The target was an Ecp2 effector protein domain-containing protein from Trichoderma, possibly a single domain of it, with the sequence: MRSSVYAAAFFSLVTLGFAAECHPKVDPIPTFSLSDGRNLQNDVHGNQFQPPLEFPLTIDPAHTASFSVGSAIACIENAYSYESTRIGQTDLANAIQNIMDECDNGDGTTKGGKVDIIGDNGLPLEVLIQDRSLGCEN

The starting design was a minibinder of 71 residues: MRLTFRFTANGITIVISAESETGDAAARAEFFLDVMRELRDRRQNGDGDPEVLQAAYRAAWNMFRKYLRLQ

Modelled complex:
């Protein structure tokens, strides 16, 4: 008897984006309010900035877009020197959520972190959430 | 060997140096954390222009990230 049952080919679905990397939990890296990071996430999700952000958000070559809520700052960096890339509203909100979920200290504070995501042209963008005293890299 | 952080803004220059046994990425990352501590302490103590100290602190953070990634 010929068995023609192959084990179904396992498709490892390529997950969109990358895992969040938390900032090292060492002094002097500052902590900030987790609630401010969550408010930043929610403001992106509902586009509650004044004026509203224009999505998809365009990041020019070698530039960083930034916005803040309370003690939290988001930095969205295109490190590529020659081409703009763009990020959608949902993708940005999900990236922020991933950082806030992964990098929660468990006491209402966080040091933040980063995640790389894929922009609409296939190029990576770095999404960084951190204490606003750290600012953003240009 | 001597590791040096130099930062200038608004006509003010900050120089912080420390001796290190090595100059590899790990040693430089550790040095820039020490620079961040020093700049935070100066700001908390009112020792210098707070705007320049904060800008220097951000620069040291960026140097720390650079060398952290090179490990």
């Amino acid at each position: 008897m010929r068995s023609s049952v192959y084990a179904a080919a396992f498709f490892s679905l390529v997950t969109l984006g990358f895992a969040a990397e938390c900032h090292p939990k060492v002094d002097p890296i500052p902590t900030f309010s987790l609630s401010d990071g969550r408010n930043l996430q929610n403001d992106v999700h509902g586009n509650q900035f004044q004026p509203p952000l224009e999505f998809p958000l365009t990041i020019d070559p070698a530039h960083t877009a930034s916005f803040s809520v309370g003690s939290a700052i988001a930095c969205i960096e295109n490190a590529y020197s020659y081409e703009s890339t763009r990020i959608g509203q949902t993708d940005l909100a999900n990236a922020i959520q991933n950082i806030m979920d992964e990098c929660d200290n468990g006491d209402g504070t966080t040091k933040g972190g980063k995640v790389d995501i894929i922009g609409d042209n296939g190029l990576p963008l770095e999404v960084l959430i951190q204490d606003r005293s750290l600012g953003c890299e240009n | 060997m001597r590791l040096t952080f130099r930062f200038t803004a608004n006509g003010i220059t900050i120089v912080i140096s420390a001796e290190s046994e090595t100059g590899d990425a790990a040693a430089r990352a550790e040095f820039f954390l020490d620079v961040m501590r020093e700049l935070r302490d100066r700001r908390q103590n009112g020792d210098g222009d707070p705007e320049v100290l904060q800008a220097a602190y951000r620069a040291a953070w960026n140097m720390f990230r650079k060398y952290l990634r090179l490990q």

The site comprised a proline-rich target loop from His23 to Pro30, strand residues including Glu77, Lys114, Glu126, Leu128 and Gln130, and a short helical stretch from Arg132 to Leu134, followed by Gly135 and Glu137. The binder's first helix lay against the loop, while its second spanned the loop, strands and helical stretch. All structures and binding outcomes described here were computed, not measured. Each design was made from, and compared with, the running best, initially the starting design.

Histidine in place of the binder's Phe7 seemed, in the prediction, to hurt binding greatly. Phe7, on the first strand, had no steady contact with the target, so the interface offered no explanation. A more polar ring may have unsettled the binder's own fold.

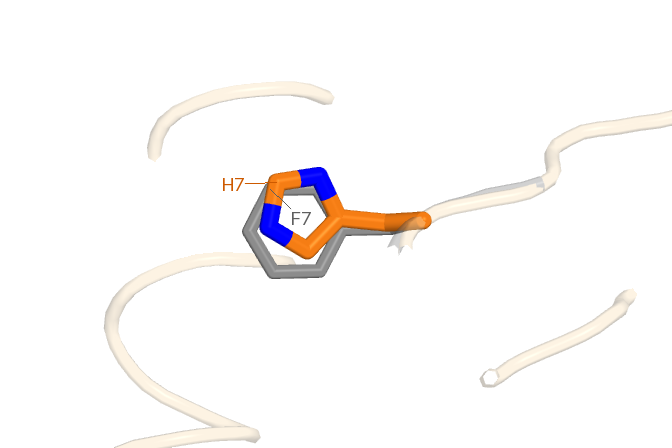
Histidine in place of Phe7, overlaid on the earlier pose with no target residue near enough to draw; close-ups show old side chains in gray, new ones in orange and target residues in blue. Each close-up shows one of several predicted models, with close polar atoms joined by dashes; only those that persist from model to model count as bonds in the text.

When glutamine was introduced in place of Arg58, predicted binding declined sharply. From the second helix, the arginine had hydrogen-bonded to the backbone of the target's Ser133 and rested against Leu134 and Gly135. The variant could not be placed reliably, perhaps because glutamine lacks the reach and charge that suit arginine to exposed backbone carbonyls.

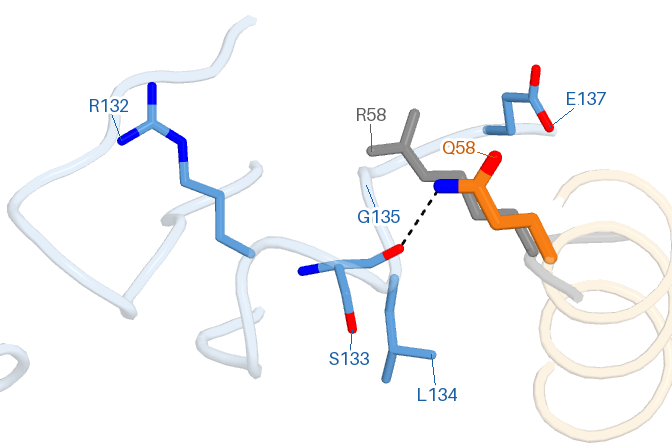
Glutamine in place of Arg58, with target residues Arg132 to Gly135 and Glu137.

Alanine in place of both Leu33 and Arg40 left a large predicted advantage with the running best. On the first helix, Leu33 had covered the target's Val26, Pro28 and Ile29, and Arg40 had formed a salt bridge with Asp27. Alanine offers neither bulk nor charge, but the two losses could not be weighed separately.

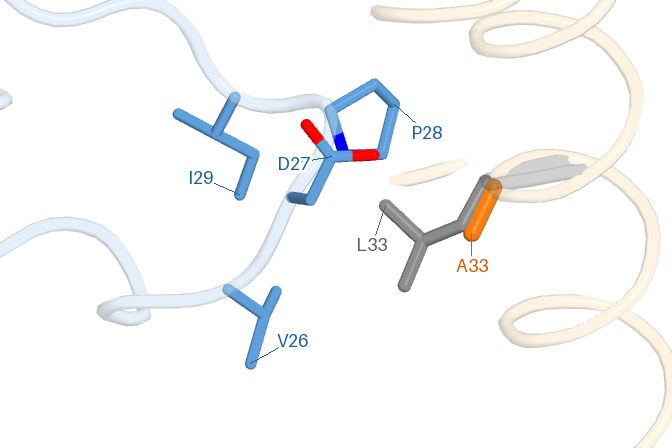
Alanine in place of Leu33, overlaid on the earlier pose beside target residues Val26 to Ile29.

With alanine in place of Leu33, tyrosine in place of Arg37 and phenylalanine in place of Tyr57, the computed verdict was severe impairment. Arg37 had held the target's Asp27 by both a salt bridge and a backbone hydrogen bond, and Tyr57 had bonded to the backbone of Pro28. All three changes altered contacts with one loop, and no dependable pose remained to show which mattered.

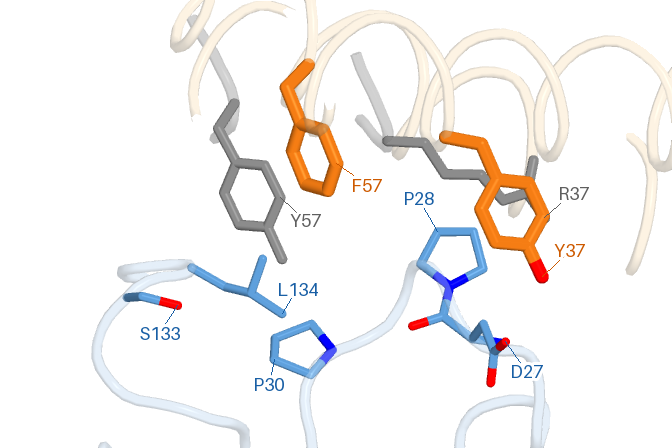
Tyrosine in place of Arg37 and phenylalanine in place of Tyr57, with target residues including Asp27, Pro28 and Leu134.

Lysine in place of Arg40, with valine in place of Arg65, made for a much worse predicted binder. Lysine retained the charge facing the target's Asp27, although it has fewer hydrogen-bond donors. Valine could not reproduce the salt bridge from Arg65, on the second helix, to Glu126. Either change could have been responsible.

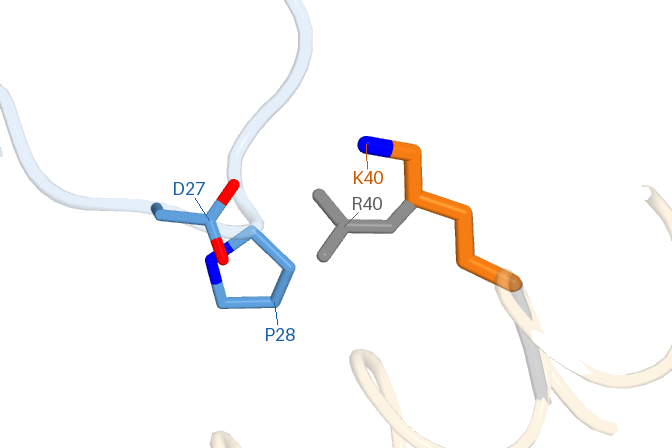
Lysine in place of Arg40, overlaid on the earlier pose beside the target's Asp27 and Pro28.

A design with only glutamine in place of Arg65 was judged far worse in predicted binding. The arginine had lain across the target's Leu128 while pairing with Glu126. Neither the valine nor the glutamine design found a convincing pose, suggesting that this position needed a long, positively charged side chain.

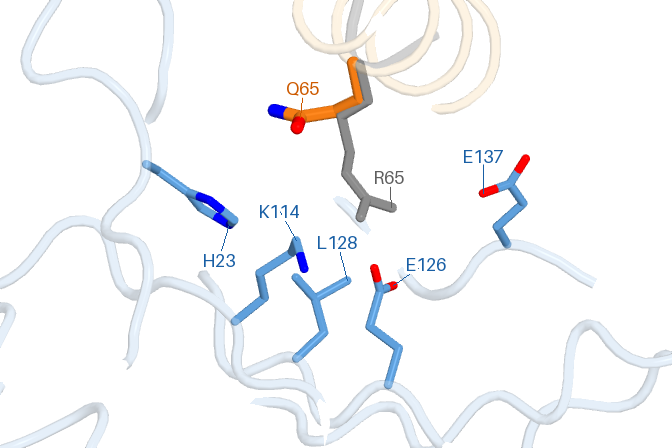
Glutamine in place of Arg65, overlaid on the earlier pose near target residues including Glu126, Leu128 and Glu137.

Leucine in place of Met63, with glutamate in place of Leu68, seemed to help predicted binding. Both sat on the second helix. Position 63 had no steady target contact before or after, and Glu68 only grazed the target's Pro24, against which the leucine had packed. Arg65, however, gained a salt bridge with the target's Glu77. Glu68, about one turn away, may have helped orient that arginine, though neither change was tested alone. This design became the running best.

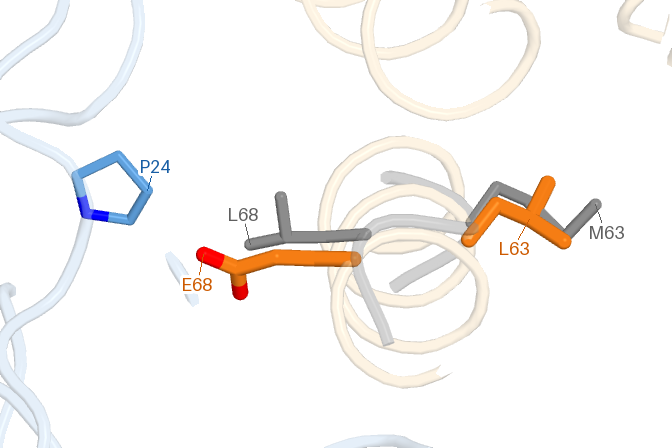
Glutamate in place of Leu68 and leucine in place of Met63, with the target's Pro24.

When arginine was introduced in place of Leu33, modelled binding fell steeply. The leucine had faced the target's nonpolar Val26, Pro28 and Ile29, where a charged group would probably be costly to bury. The variant had no reliable placement.

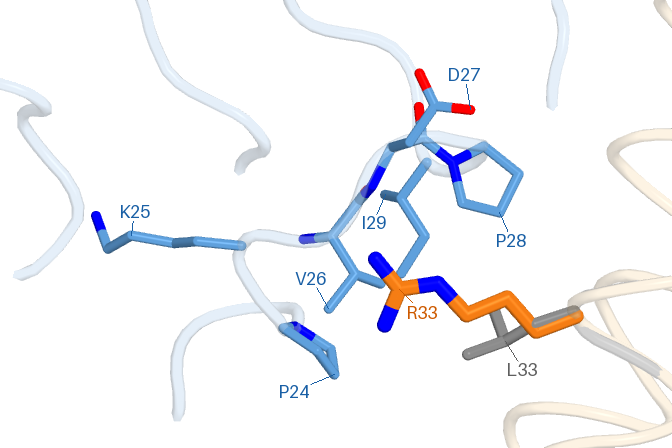
Arginine in place of Leu33, overlaid on the earlier pose beside target residues Pro24 to Ile29.

Phenylalanine in place of Arg37, isoleucine in place of Arg58 and arginine in place of Trp61 together gave the running best a wide predicted advantage. The two original arginines had engaged the target's Asp27 and the backbone of Arg132 and Ser133, which nonpolar side chains cannot do in the same way. Trp61 had spread its ring over His23, Ile29, Gln130 and Leu134. The change at position 58 might have sufficed, given the glutamine result, but the contributions were inseparable.

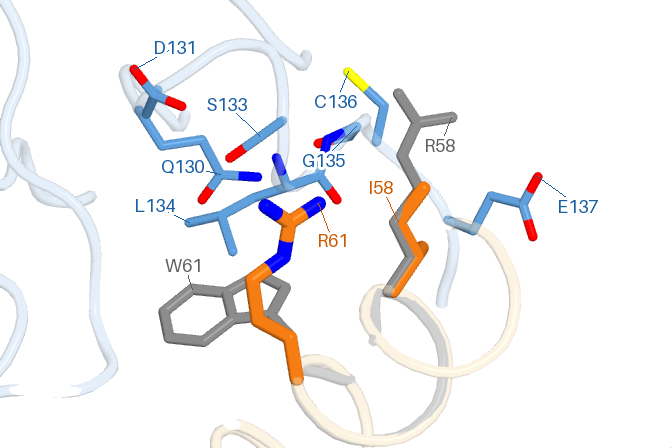
Arginine in place of Trp61 and isoleucine in place of Arg58, overlaid on the earlier pose near target residues including Gln130, Ser133 and Leu134.

For serine in place of Leu33, lysine in place of Arg40 and threonine in place of Arg69, the predicted verdict was heavy impairment. Serine put a small polar group against the nonpolar loop, and lysine altered the partner of the target's Asp27. Arg69 had been in a mixed setting, paired with the target's Glu126 but close to the like charge of Lys114. With no trustworthy pose, no single change could be blamed, although every design lacking Leu33 had fared badly.

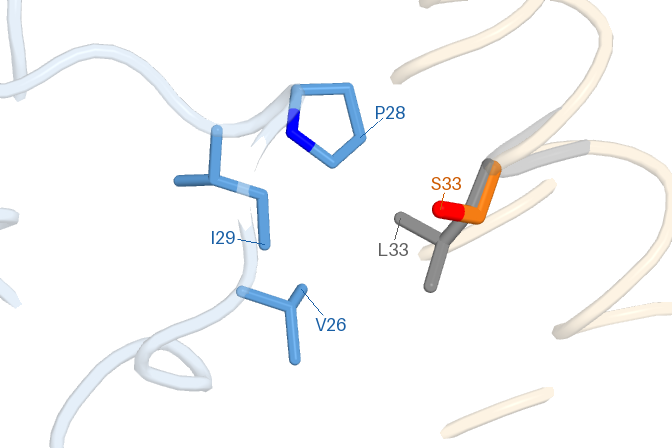
Serine in place of Leu33, overlaid on the earlier pose beside the target's Val26, Pro28 and Ile29.

Glutamine in place of Phe64 made for a far poorer binder in the model. The ring had reached from the second helix to the target's Pro24 and Ile29. A flexible amide presumably covered this hydrophobic surface poorly, and the variant's position was left uncertain.

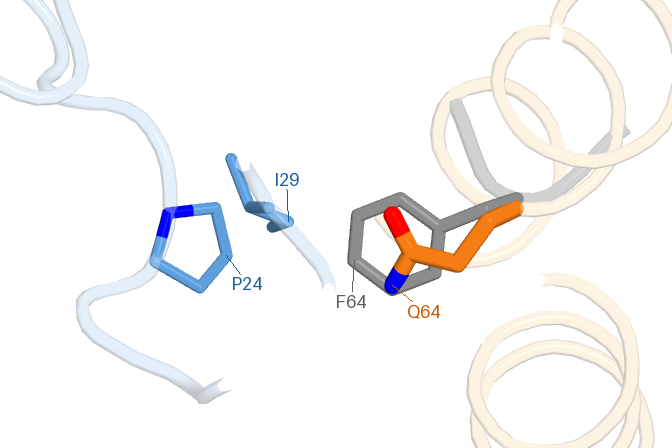
Glutamine in place of Phe64, overlaid on the earlier pose beside the target's Pro24 and Ile29.

The design with phenylalanine in place of Tyr57 alone was judged better in predicted binding. Removing the hydroxyl cost the hydrogen bond to the target's Pro28 backbone, but the ring stayed against Leu134. Arg37 regained its bond to the Asp27 backbone, while Leu33 lost touch with Val26. The hydroxyl's bond may not have repaid the cost of removing it from water. This change, earlier part of an unfavorable trio, was carried forward.

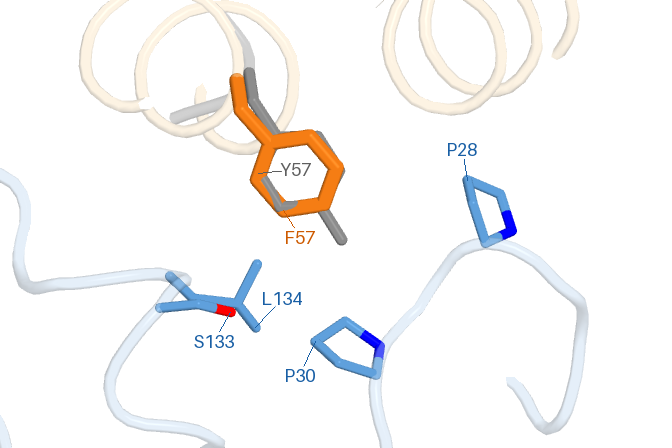
Phenylalanine in place of Tyr57, with the target's Pro28, Pro30, Ser133 and Leu134.

Threonine in place of Arg6, alanine in place of Phe32 and leucine in place of Gln54 together appeared to help computed binding. Positions 6 and 32 made no steady target contact in either form. On the second helix, Leu54 gave up the glutamine's hydrogen bond to the target's Ser133 backbone but still lay against that residue, and Arg58 now packed against it too. A snugger fit there was plausible, though effects on the binder's fold could not be excluded. All three changes were kept.

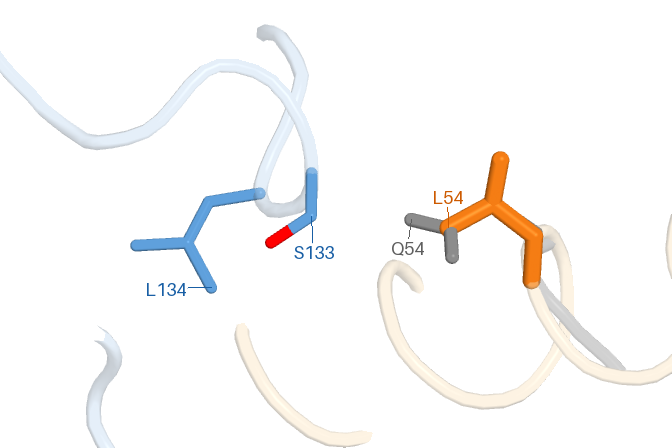
Leucine in place of Gln54, with the target's Ser133 and Leu134.

When tyrosine in place of Arg37 and methionine in place of Phe64 were introduced, predicted binding declined greatly. Tyr37 touched the target's Asp27 and Pro28 but made neither the salt bridge nor the hydrogen bond, and Met64 reached Pro24 but not Ile29. Leu33 recovered its contact with Val26 and Arg40 bonded to the Asp27 backbone, apparently without making up for these losses.

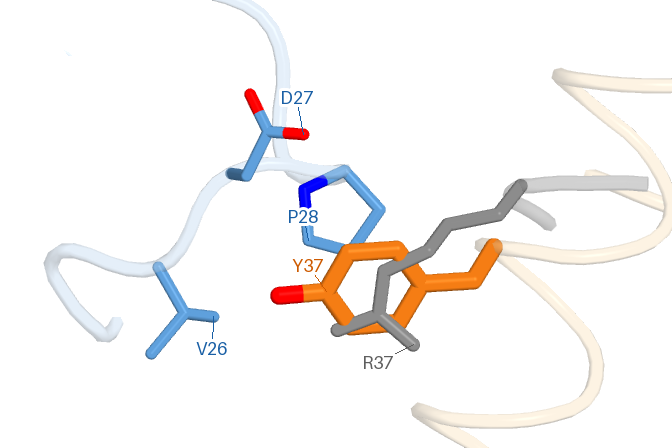
Tyrosine in place of Arg37, with the target's Val26, Asp27 and Pro28.

Alanine in place of Ser20, with proline in place of Ala25, roughly tied with the running best in predicted binding. These positions, on the binder's second strand and first helix, had no lasting target contact before or after. The changes were not retained.

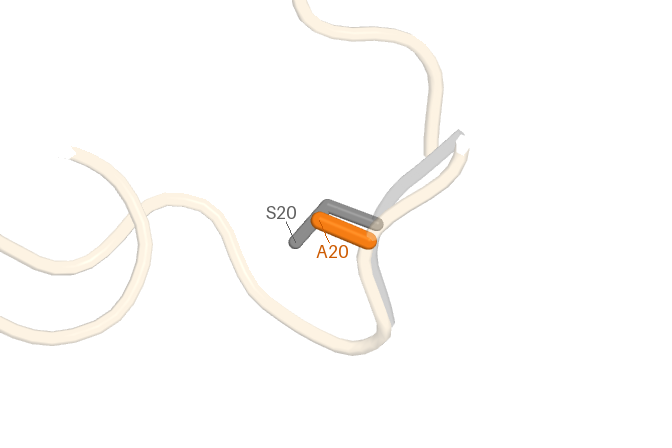
Alanine in place of Ser20, with no target residue near enough to draw.

With glutamine in place of both Ala32 and Leu54, and leucine in place of Glu68, the modelled verdict was marked impairment. Gln32 made no steady contact, Gln54 scarcely met the target's Ser133, and Arg58 lost its packing there and its bond to the Arg132 backbone. Leu68 again rested on Pro24, while the bridge from Arg65 to Glu77 disappeared. This supported, without proving, the idea that Leu54 and Glu68 helped position nearby arginines.

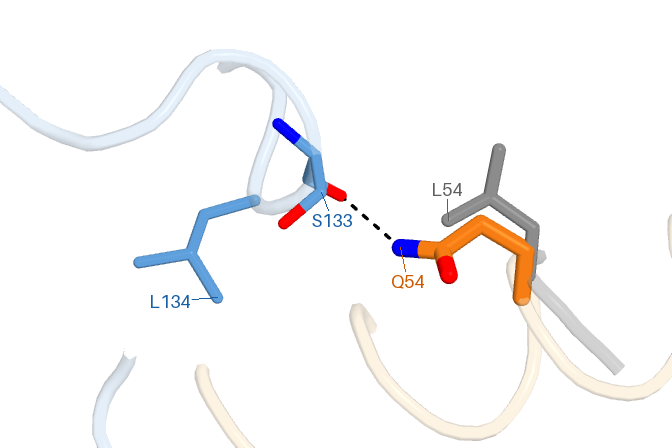
Glutamine in place of Leu54, with the target's Ser133 and Leu134.

The best design overall carried Thr6, Ala32, Leu54, Phe57, Leu63 and Glu68. It had a confidently modelled interface and was predicted to bind far better than the starting design. Its sequence was: MRLTFTFTANGITIVISAESETGDAAARAEFALDVMRELRDRRQNGDGDPEVLLAAFRAAWNLFRKYERLQ

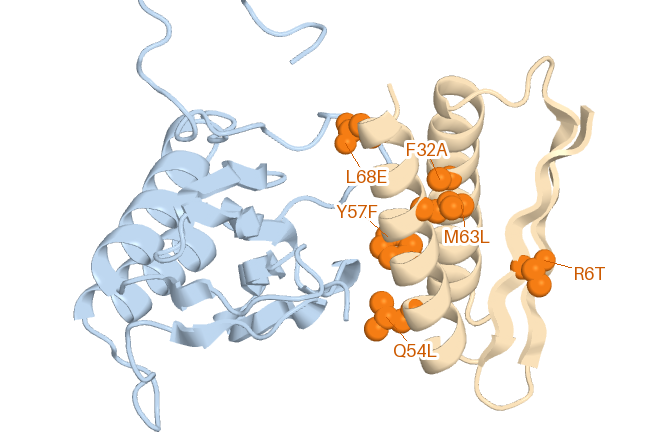
The final complex, with the target in pale blue, the binder in pale orange and side chains that differ from the start as orange spheres.

The predictions favored a hydrophobic center bordered by arginines. In that center, the binder's Leu33 and Phe64 covered the target's Pro24, Pro28 and Ile29, Phe57 met Leu134, and Trp61 spanned Ile29 and Leu134. Around it, Arg37 and Arg40 paired with Asp27, Arg58 bonded to the backbone of Arg132 and Ser133, and Arg65 bridged to Glu77, Glu126 and Glu137. Single changes supported the choices at positions 33, 57, 58, 64 and 65, whereas the evidence for Arg37, Arg40, Trp61, Leu54 and Glu68 came only from combinations. The predictions argued against polar or charged side chains at 33 and 64, a hydroxyl on the ring at 57, shorter neutral replacements for Arg58 and Arg65, and histidine in place of Phe7, even though that residue lay away from the target.